# Mutating a minibinder against an anti-sigma factor antagonist

The target is an anti-sigma factor antagonist from Micromonosporaceae, or possibly one domain of it.

Target sequence: MKGPPSAPTPSPFTPLTGSDTMQVSVAHRPPNTAVLTLRGSLDIDTAPALRANLRRLVERPAPHVVVDVAGLDFVDSMGIGVLVTGHSRAMEHNGWVRLAGPSSFLRRLLDTLGLGEHLELYPDVDAAIAGAGTGTAQA

Starting binder sequence: SEEREERRRRRRAARRLIREGREEVEELLREVSDERDRRFIRRQFRGLEQIILDLAETGGVELDSDASDLREFLEIALAYARAYYRR

Modelled complex:
């Protein structure tokens, strides 16, 4: 049990500790799907790493990319930008980017921008690969 | 040239949305005194600007938003960041 942190300092500054890293791992699911798994925070400090991974994947013929965001503790407009732009680039190459495991906050942010009908959301990776298990996300 | 004309139209709409959104940001900032929150809001708006500009270039995903939606996004994002960073 940790000591009593509550008394003197109300804000051990989360910006100093809370967004230190994001882990990105890539797995390939035959025949043609890449799965990016994210953990940590997706923001201005970590978005470049995701952008680099996505760019390599979506600038190929017919790219199928699932981004598993269930392990994200935080996401903001910088992170959303990388995801949406990656999907837009994938579509230029006749592919897609789909999200697996988005939080209710991420869904709400996407809906506020009117992006929920374009960026497909699935409860988990297997559903995203299959394109099944979400209401009207399959068009 | 039909594609170029459509891209020009999207760019003009994007610039208008960003201009109107910036006005909303200045109004929101008048209501927010905490300097960390103000920096967060400005940073988020820069991210929104990039989204708007990138989508105008590609045209595959259309952003169906106006400036009030951008403000709402910023308010939701700020509430979320406060819960995450200031626990």

Every structure and binding effect described here is a computational prediction, not a measurement.

## Step 1: lysine in place of Ala77

Would this mutation leave the binder holding the target any differently from the starting design? Yes, more weakly, by prediction, so it is dropped.

Ala77, in the binder's third helix, only grazes target Leu109. Lysine packs against that leucine and hydrogen-bonds to the backbone of target Val75. However, binder Phe40 and Ala81 lose contact with target Phe74, and binder Gln44 loses its hydrogen bond to target Asp76. A charge probably sits poorly in this largely hydrophobic patch.

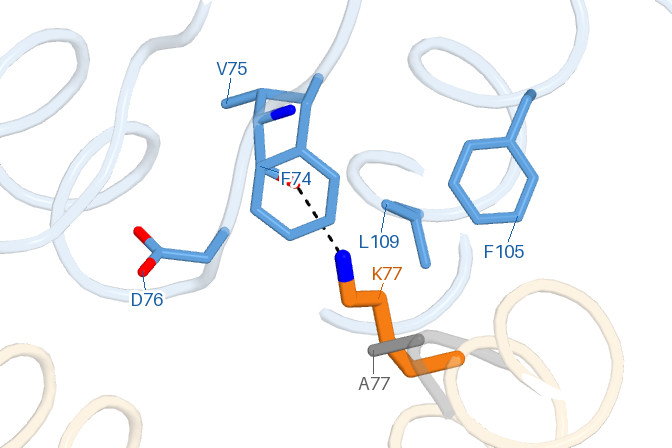
Lysine in place of Ala77 near target Phe74, Val75 and Leu109, with the old side chain gray, the new one orange and target residues blue. Dashes in these pictures mark polar contacts in a single prediction; only those that persist from model to model count as bonds in the text.

## Step 2: alanine in place of Gly47, lysine in place of Val61, arginine in place of Asp69

What's the verdict on these binder mutations? Favourable: predicted binding improves, and all three enter the running best.

Gly47, in the second helix, hardly reaches target Ser77 and Met78, whereas alanine packs against both. Alanine also generally steadies a helix. Lys61, in a loop, keeps valine's contact with target His118 but leaves target Ser88, and Arg69 only skims the surface. Elsewhere, binder Leu55 gains target His118, while binder Thr58 and Leu63 each give up an interaction. No single mutation can take the credit.

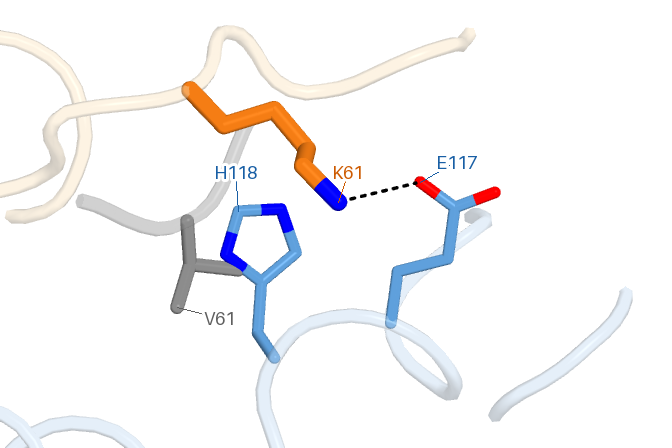
Lysine in place of Val61 near target Glu117 and His118, with the old binder laid onto the new pose.

## Step 3: histidine in place of Glu72, leucine in place of Phe73, phenylalanine in place of Tyr84

Is the interaction likely to be reinforced by this set? No, likely much undermined, with no reliable pose predicted.

All three sit in the binder's third helix. Glu72 rests on target Thr112, Tyr84 on target Asp73 and Phe74, and Phe73 among target Ser77, Ile80, Leu109 and Leu113. Leucine may underfill the ring's space, but the other mutations could equally be responsible.

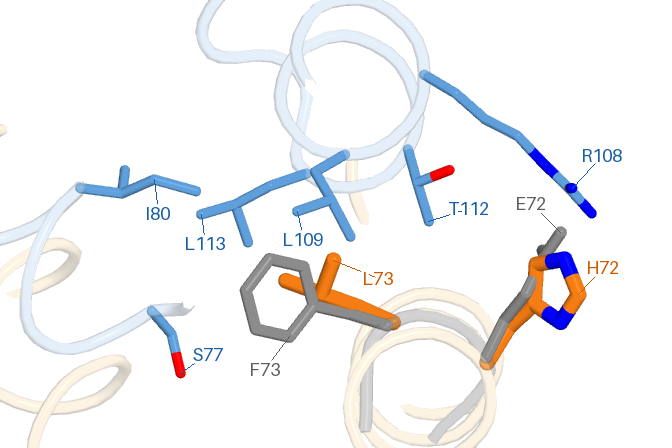
Leucine in place of Phe73 and histidine in place of Glu72, with target Ile80, Leu109, Thr112 and Leu113.

## Step 4: phenylalanine in place of Gln44, isoleucine in place of Leu48, valine in place of Ala81

Could you say whether these changes favour binding? No, they are predicted to be very unfavourable, and the binder's placement becomes uncertain.

Binder Gln44 hydrogen-bonds to target Asp76 and Ser77, which a phenylalanine side chain cannot do. Binder Leu48 lies against target Ser77 and Leu113, and Ala81 against target Phe74. Isoleucine and valine branch close to the backbone and might fit these helical sites less well.

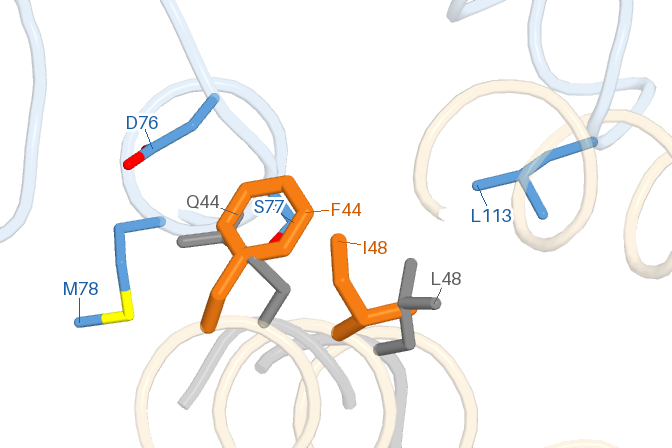
Phenylalanine in place of Gln44 and isoleucine in place of Leu48, laid onto the earlier pose near target Asp76, Ser77 and Leu113.

## Step 5: phenylalanine in place of Leu48, serine in place of Asp54, tyrosine in place of Phe73

Does binding rise after these mutations? No, predicted binding falls sharply.

Binder Phe48 keeps target Leu113 but loses Ser77, and the short Ser54 gives up aspartate's hydrogen bond to target Thr85. Binder Tyr73 bonds to the backbone of target Ser77 and reaches Thr112, but no longer touches Ile80. Binder Ile76 also leaves target Leu109. The new hydrogen bond apparently cannot make up for these losses.

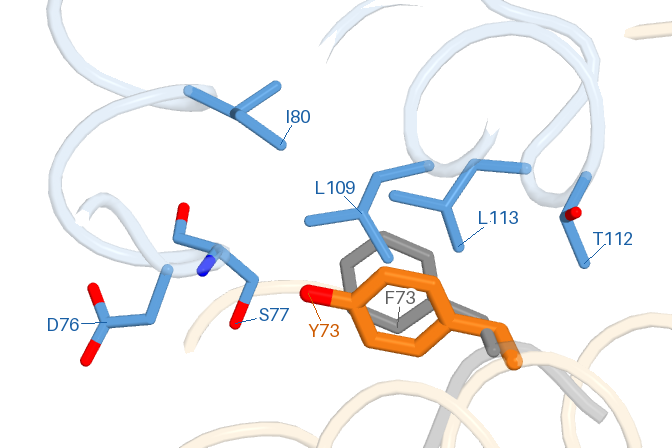
Tyrosine in place of Phe73 among target Ser77, Ile80, Leu109 and Leu113.

## Step 6: tyrosine in place of Ile52

Would this variant bind any differently from the running best? Yes, more weakly, according to the prediction.

Ile52, in the binder's second helix, has no lasting contact with the target. Tyrosine reaches the backbone of target Leu113 with a hydrogen bond, but binder Leu63 loses target Leu115 and binder Phe73 loses target Ile80. The bulky ring may disturb the packing around it.

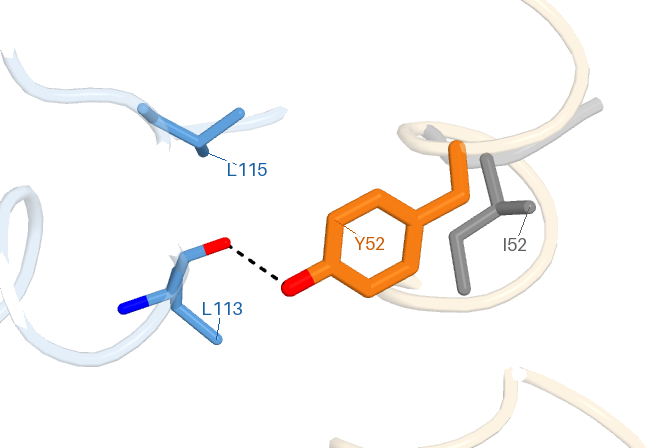
Tyrosine in place of Ile52 beside target Leu113 and Leu115.

## Step 7: arginine in place of Leu70, asparagine in place of Tyr80, alanine in place of Arg87

What's the verdict on this trio? Neutral: predicted binding is about unchanged, and the running best stays.

Binder position 70 only brushes target Leu113 with either side chain, and position 87, at the chain's end, stays free of steady contact. Asn80 packs against target Phe74 and Phe105 as tyrosine does, suggesting that a ring is not essential there.

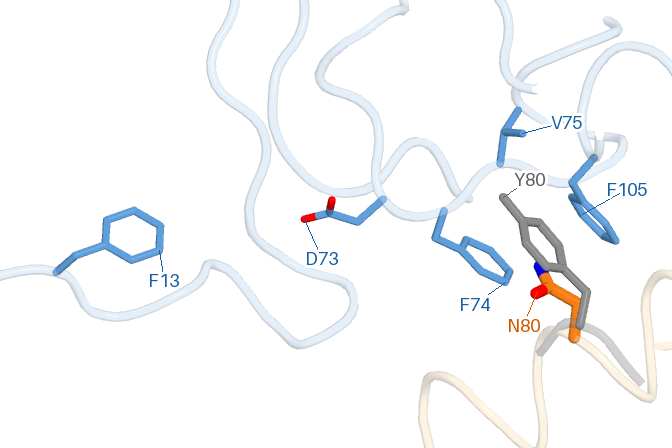
Asparagine in place of Tyr80 near target Phe74 and Phe105.

## Step 8: glutamate in place of Leu55, phenylalanine in place of Leu70, serine in place of Arg87

Are these mutations likely to reinforce the interaction? No, they likely undermine it severely, leaving no dependable model of the complex.

Binder Leu55 packs against target Val84 and His118, while the other two positions are peripheral. Putting a carboxylate against valine is the most plausible cause, though it is not tested alone.

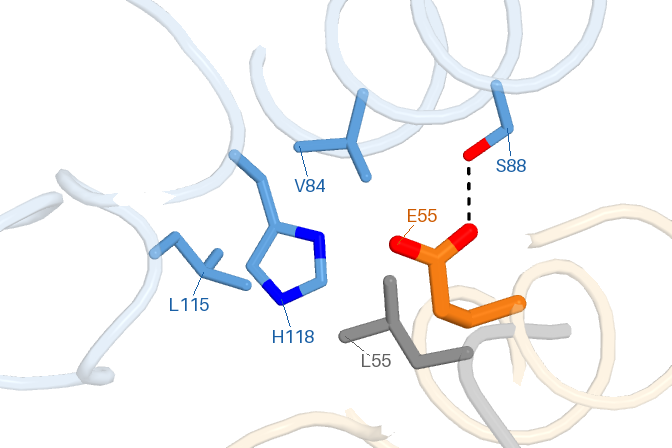
Glutamate in place of Leu55 near target Val84, Leu115 and His118.

## Step 9: histidine in place of Asp54, methionine in place of Tyr80, valine in place of Arg86

Is this a favourable change for binding? No, it is strongly unfavourable in the prediction, which finds no convincing pose.

Binder Asp54 hydrogen-bonds to target Thr85, Tyr80 lies against target Phe74 and Phe105, and Arg86 just grazes target Pro4. Since asparagine is tolerated at position 80 in step 7, these contacts offer no clear explanation.

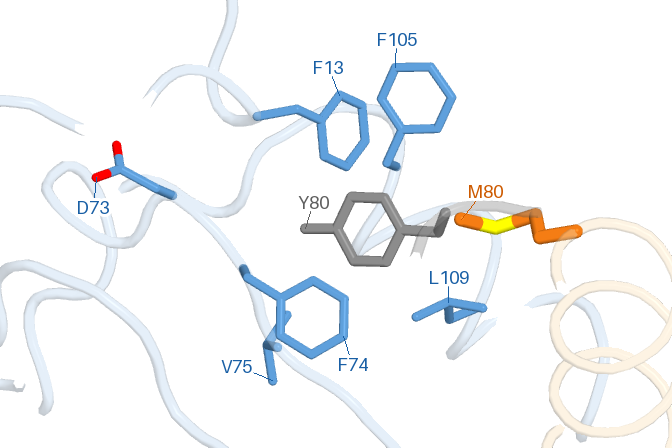
Methionine in place of Tyr80, laid onto the earlier pose near target Phe74 and Phe105.

## Step 10: arginine in place of Leu70, asparagine in place of Tyr84, leucine in place of Arg87

Does binding rise with this combination? No, it is predicted to drop steeply, and the pose is in doubt.

Step 7 tolerates both Arg70 and the loss of Arg87. Suspicion therefore falls on binder position 84, where asparagine offers much less surface than tyrosine to target Asp73 and Phe74.

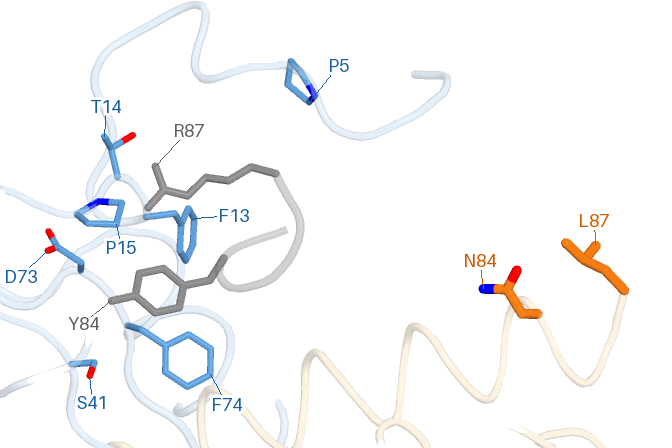
Asparagine in place of Tyr84 and leucine in place of Arg87, laid onto the earlier pose with target Ser41, Asp73 and Phe74.

## Step 11: leucine in place of Gln44

Would this mutation change how the binder holds the target? Yes, predicted binding is far weaker, with no trustworthy pose.

Glutamine's amide can both donate and accept hydrogen bonds, and binder Gln44 bonds to target Asp76 and to the side chain and backbone of target Ser77. Leucine is similar in size but has no polar group. This mutation comes alone, so it is good evidence that the polar network matters, and it could also account for step 4.

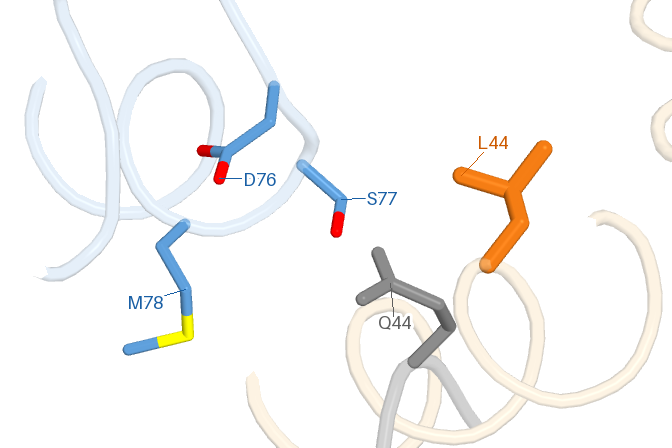
Leucine in place of Gln44 beside target Asp76, Ser77 and Met78.

## Step 12: histidine in place of Arg43, arginine in place of Tyr80, leucine in place of Arg86

What's the verdict on these three? Very unfavourable, with much weaker predicted binding and no settled placement.

Binder Arg43 rests against target Ile44, and Arg86 hardly touches the target. Binder Arg80 would bring a charge next to target Phe74 and Phe105, near target Arg108. That may be costly, but the effects cannot be separated.

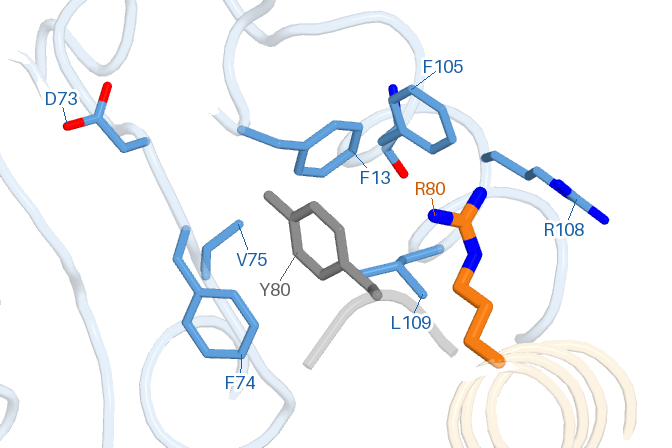
Arginine in place of Tyr80, laid onto the earlier pose near target Phe74, Phe105 and Arg108.

## Step 13: tyrosine in place of Asp54, arginine in place of Glu62, arginine in place of Leu70

Is the interaction likely to be reinforced here? No, likely greatly undermined, and the modelled pose is unreliable.

Binder Asp54 bonds to target Thr85, and the much larger tyrosine may not fit there. Glu62, in the binder's loop, only skims target His118, but reversing its charge could also matter. Arg70, tolerated earlier, is a weaker suspect.

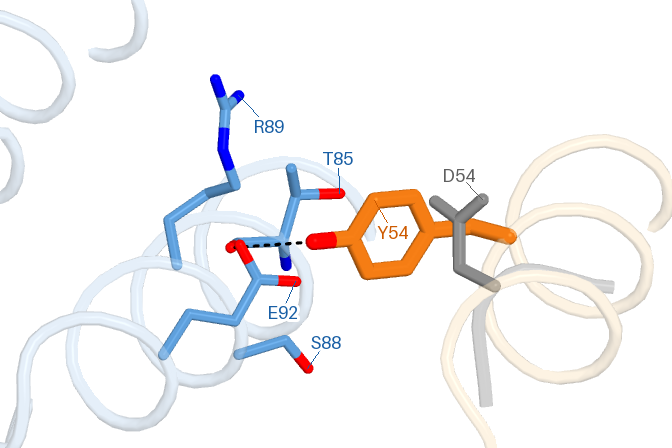
Tyrosine in place of Asp54 near target Thr85, Ser88 and Glu92.

## Step 14: methionine in place of Leu63, leucine in place of Ala81, phenylalanine in place of Tyr85

Could you say whether this set helps binding? No, it is predicted to be highly unfavourable.

Binder Met63 keeps leucine's contact with target Leu115. Phe85 stays on target Phe74 but lacks the hydroxyl for tyrosine's bond to target Asp43. Binder Leu81, despite its size, loses alanine's contact with target Phe74, and binder Tyr84 leaves target Asp73 and Phe74. Extra bulk at position 81 may push this end of the helix away.

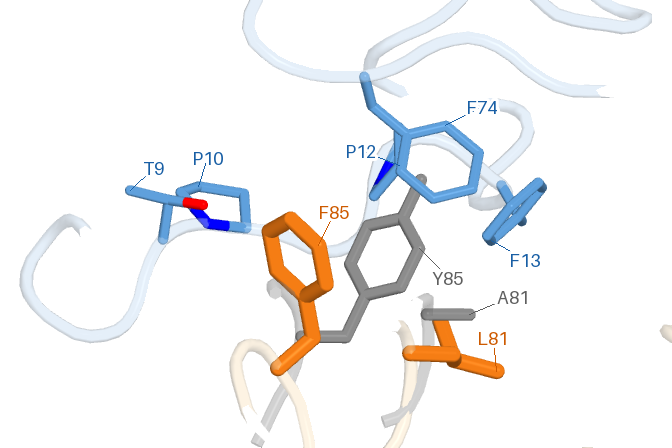
Phenylalanine in place of Tyr85 and leucine in place of Ala81 near target Phe13 and Phe74, with the old binder laid onto the new pose.

## Step 15: leucine in place of Ala77

Does binding rise after this mutation? Yes, predicted binding rises, and Leu77 joins the running best.

Where alanine scarcely reaches target Leu109, leucine packs against target Phe74, Asp76 and Leu109. Lysine at the same binder position does worse than alanine, so added length is not enough. The space appears to suit an uncharged, hydrophobic side chain.

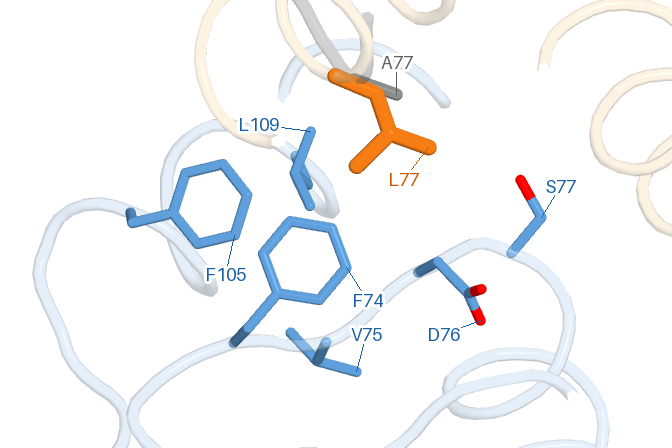
Leucine in place of Ala77 among target Phe74, Asp76, Phe105 and Leu109.

## Step 16: serine in place of Ala47, methionine in place of Lys61, methionine in place of Phe73

Would these mutations leave the design binding differently from the running best? Yes, more weakly, as modelled.

Binder Ser47 keeps alanine's packing and adds a hydrogen bond to the backbone of target Ser77. Met61 trades target His118 for Leu115, which binder Leu63 loses. Binder Met73 misses target Ile80, and binder Leu77 leaves target Phe74. As in steps 5 and 6, lost packing seems to outweigh added hydrogen bonding.

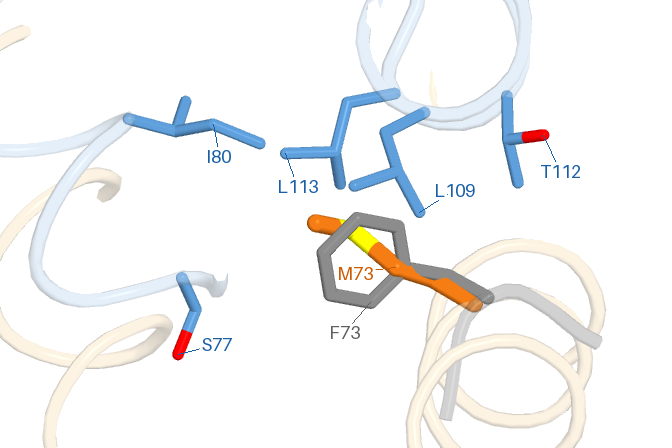
Methionine in place of Phe73 among target Ser77, Ile80, Leu109 and Leu113.

## Step 17: histidine in place of Asp54, asparagine in place of Thr58, threonine in place of Ser65

What's the verdict on this group? Favourable: predicted binding improves, and all three are carried forward.

In the running best, the three original residues make only glancing contacts. Binder His54 packs against target Thr85 and Ser88 and hydrogen-bonds to the latter. Thr65, in the binder's loop, bonds to the backbone of target Thr112 and packs against Leu113. Asn58 merely brushes target Glu92. The gain probably comes from positions 54 and 65, though neither is isolated. His54 also appears in step 9, so that setback may stem from its companions or the different background.

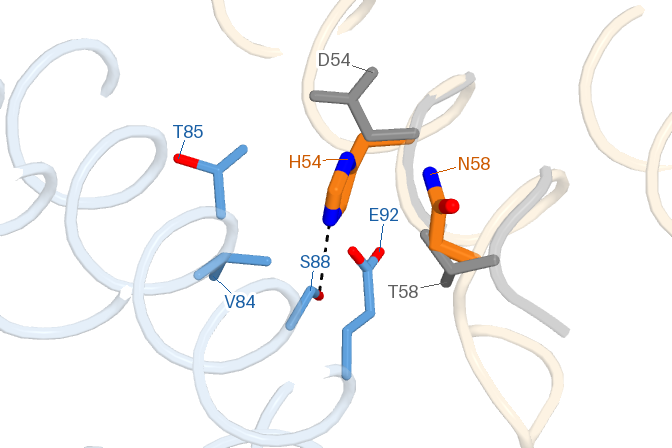
Histidine in place of Asp54 and asparagine in place of Thr58, near target Thr85, Ser88 and Glu92.

## Step 18: tyrosine in place of Leu55, valine in place of Glu72, phenylalanine in place of Tyr84

Are these changes likely to reinforce the interaction? No, they likely weaken it greatly, and no firm pose emerges.

Tyrosine may crowd binder Leu55's site against target Val84 and His118. Valine shortens the side chain resting on target Thr112, and phenylalanine removes the hydroxyl from a ring lying against target Ser41, Asp73 and Phe74. Any of these could contribute.

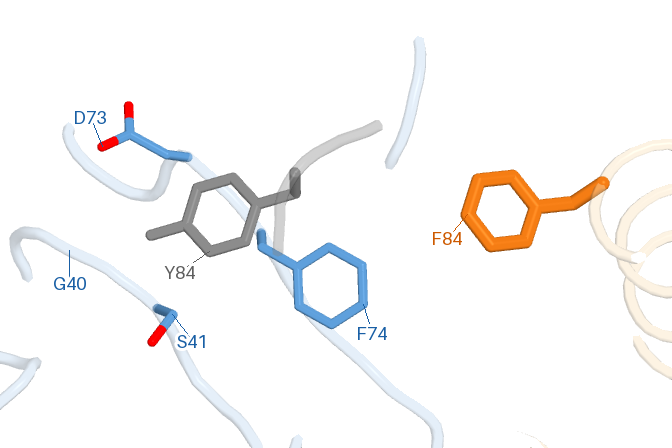
Phenylalanine in place of Tyr84, laid onto the earlier pose near target Ser41, Asp73 and Phe74.

## Step 19: glutamine in place of His54, leucine in place of Glu72, isoleucine in place of Tyr84

Is this combination favourable for binding? No, the prediction is far worse and leaves the pose unresolved.

It removes the binder's histidine ring from target Thr85 and Ser88, its glutamate from target Thr112, and its tyrosine ring from target Phe74. Every variant that replaces Glu72 also replaces Tyr84, so Glu72's own importance remains unclear.

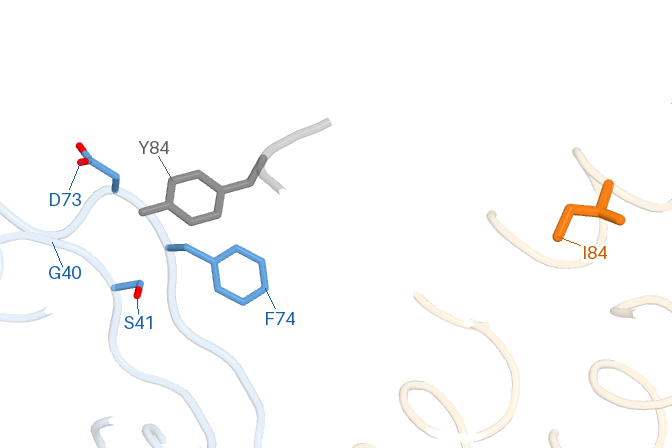
Isoleucine in place of Tyr84, laid onto the earlier pose near target Ser41, Asp73 and Phe74.

## The best design and what the target wants

The overall best combines the mutations of steps 2, 15 and 17. It is predicted to bind far better than the start, with a confidently modelled interface.

Final binder sequence: SEEREERRRRRRAARRLIREGREEVEELLREVSDERDRRFIRRQFRALEQIILHLAENGGKELDTDASRLREFLEILLAYARAYYRR

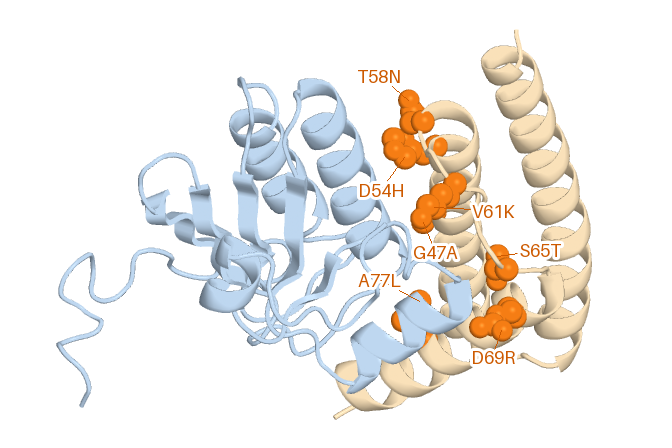
The final complex, with the target pale blue, the binder pale orange and side chains that differ from the start as orange spheres.

The predictions favour a polar anchor beside close hydrophobic packing. The clearest single-mutation evidence supports binder Gln44, bonding to target Asp76 and Ser77, and binder Leu77, packing against target Phe74, Phe105 and Leu109.

Evidence from combined mutations and modelled contacts favours a small Ala47, aliphatic Leu48, Ile51 and Leu55, and aromatic Phe73 in the binder, facing the target stretch from Ser77 to Val84 and, beyond it, Leu113. Around target Phe74, it favours a small Ala81 with Tyr84 and Tyr85, while position 80 can accept asparagine. At the edge, polar binder residues suit the target: His54 bonds to target Ser88, Thr65 and Arg69 bond to the backbone of target Thr112, and Lys61 forms a salt bridge with target Glu117.

The predictions argue against a hydrophobic residue at binder position 44, lysine at 77 and tyrosine at 52. Less certainly, they discourage charge at 55, bulk at 81 and replacing Phe73 or Tyr84. They also warn against gaining a hydrogen bond at the expense of existing packing.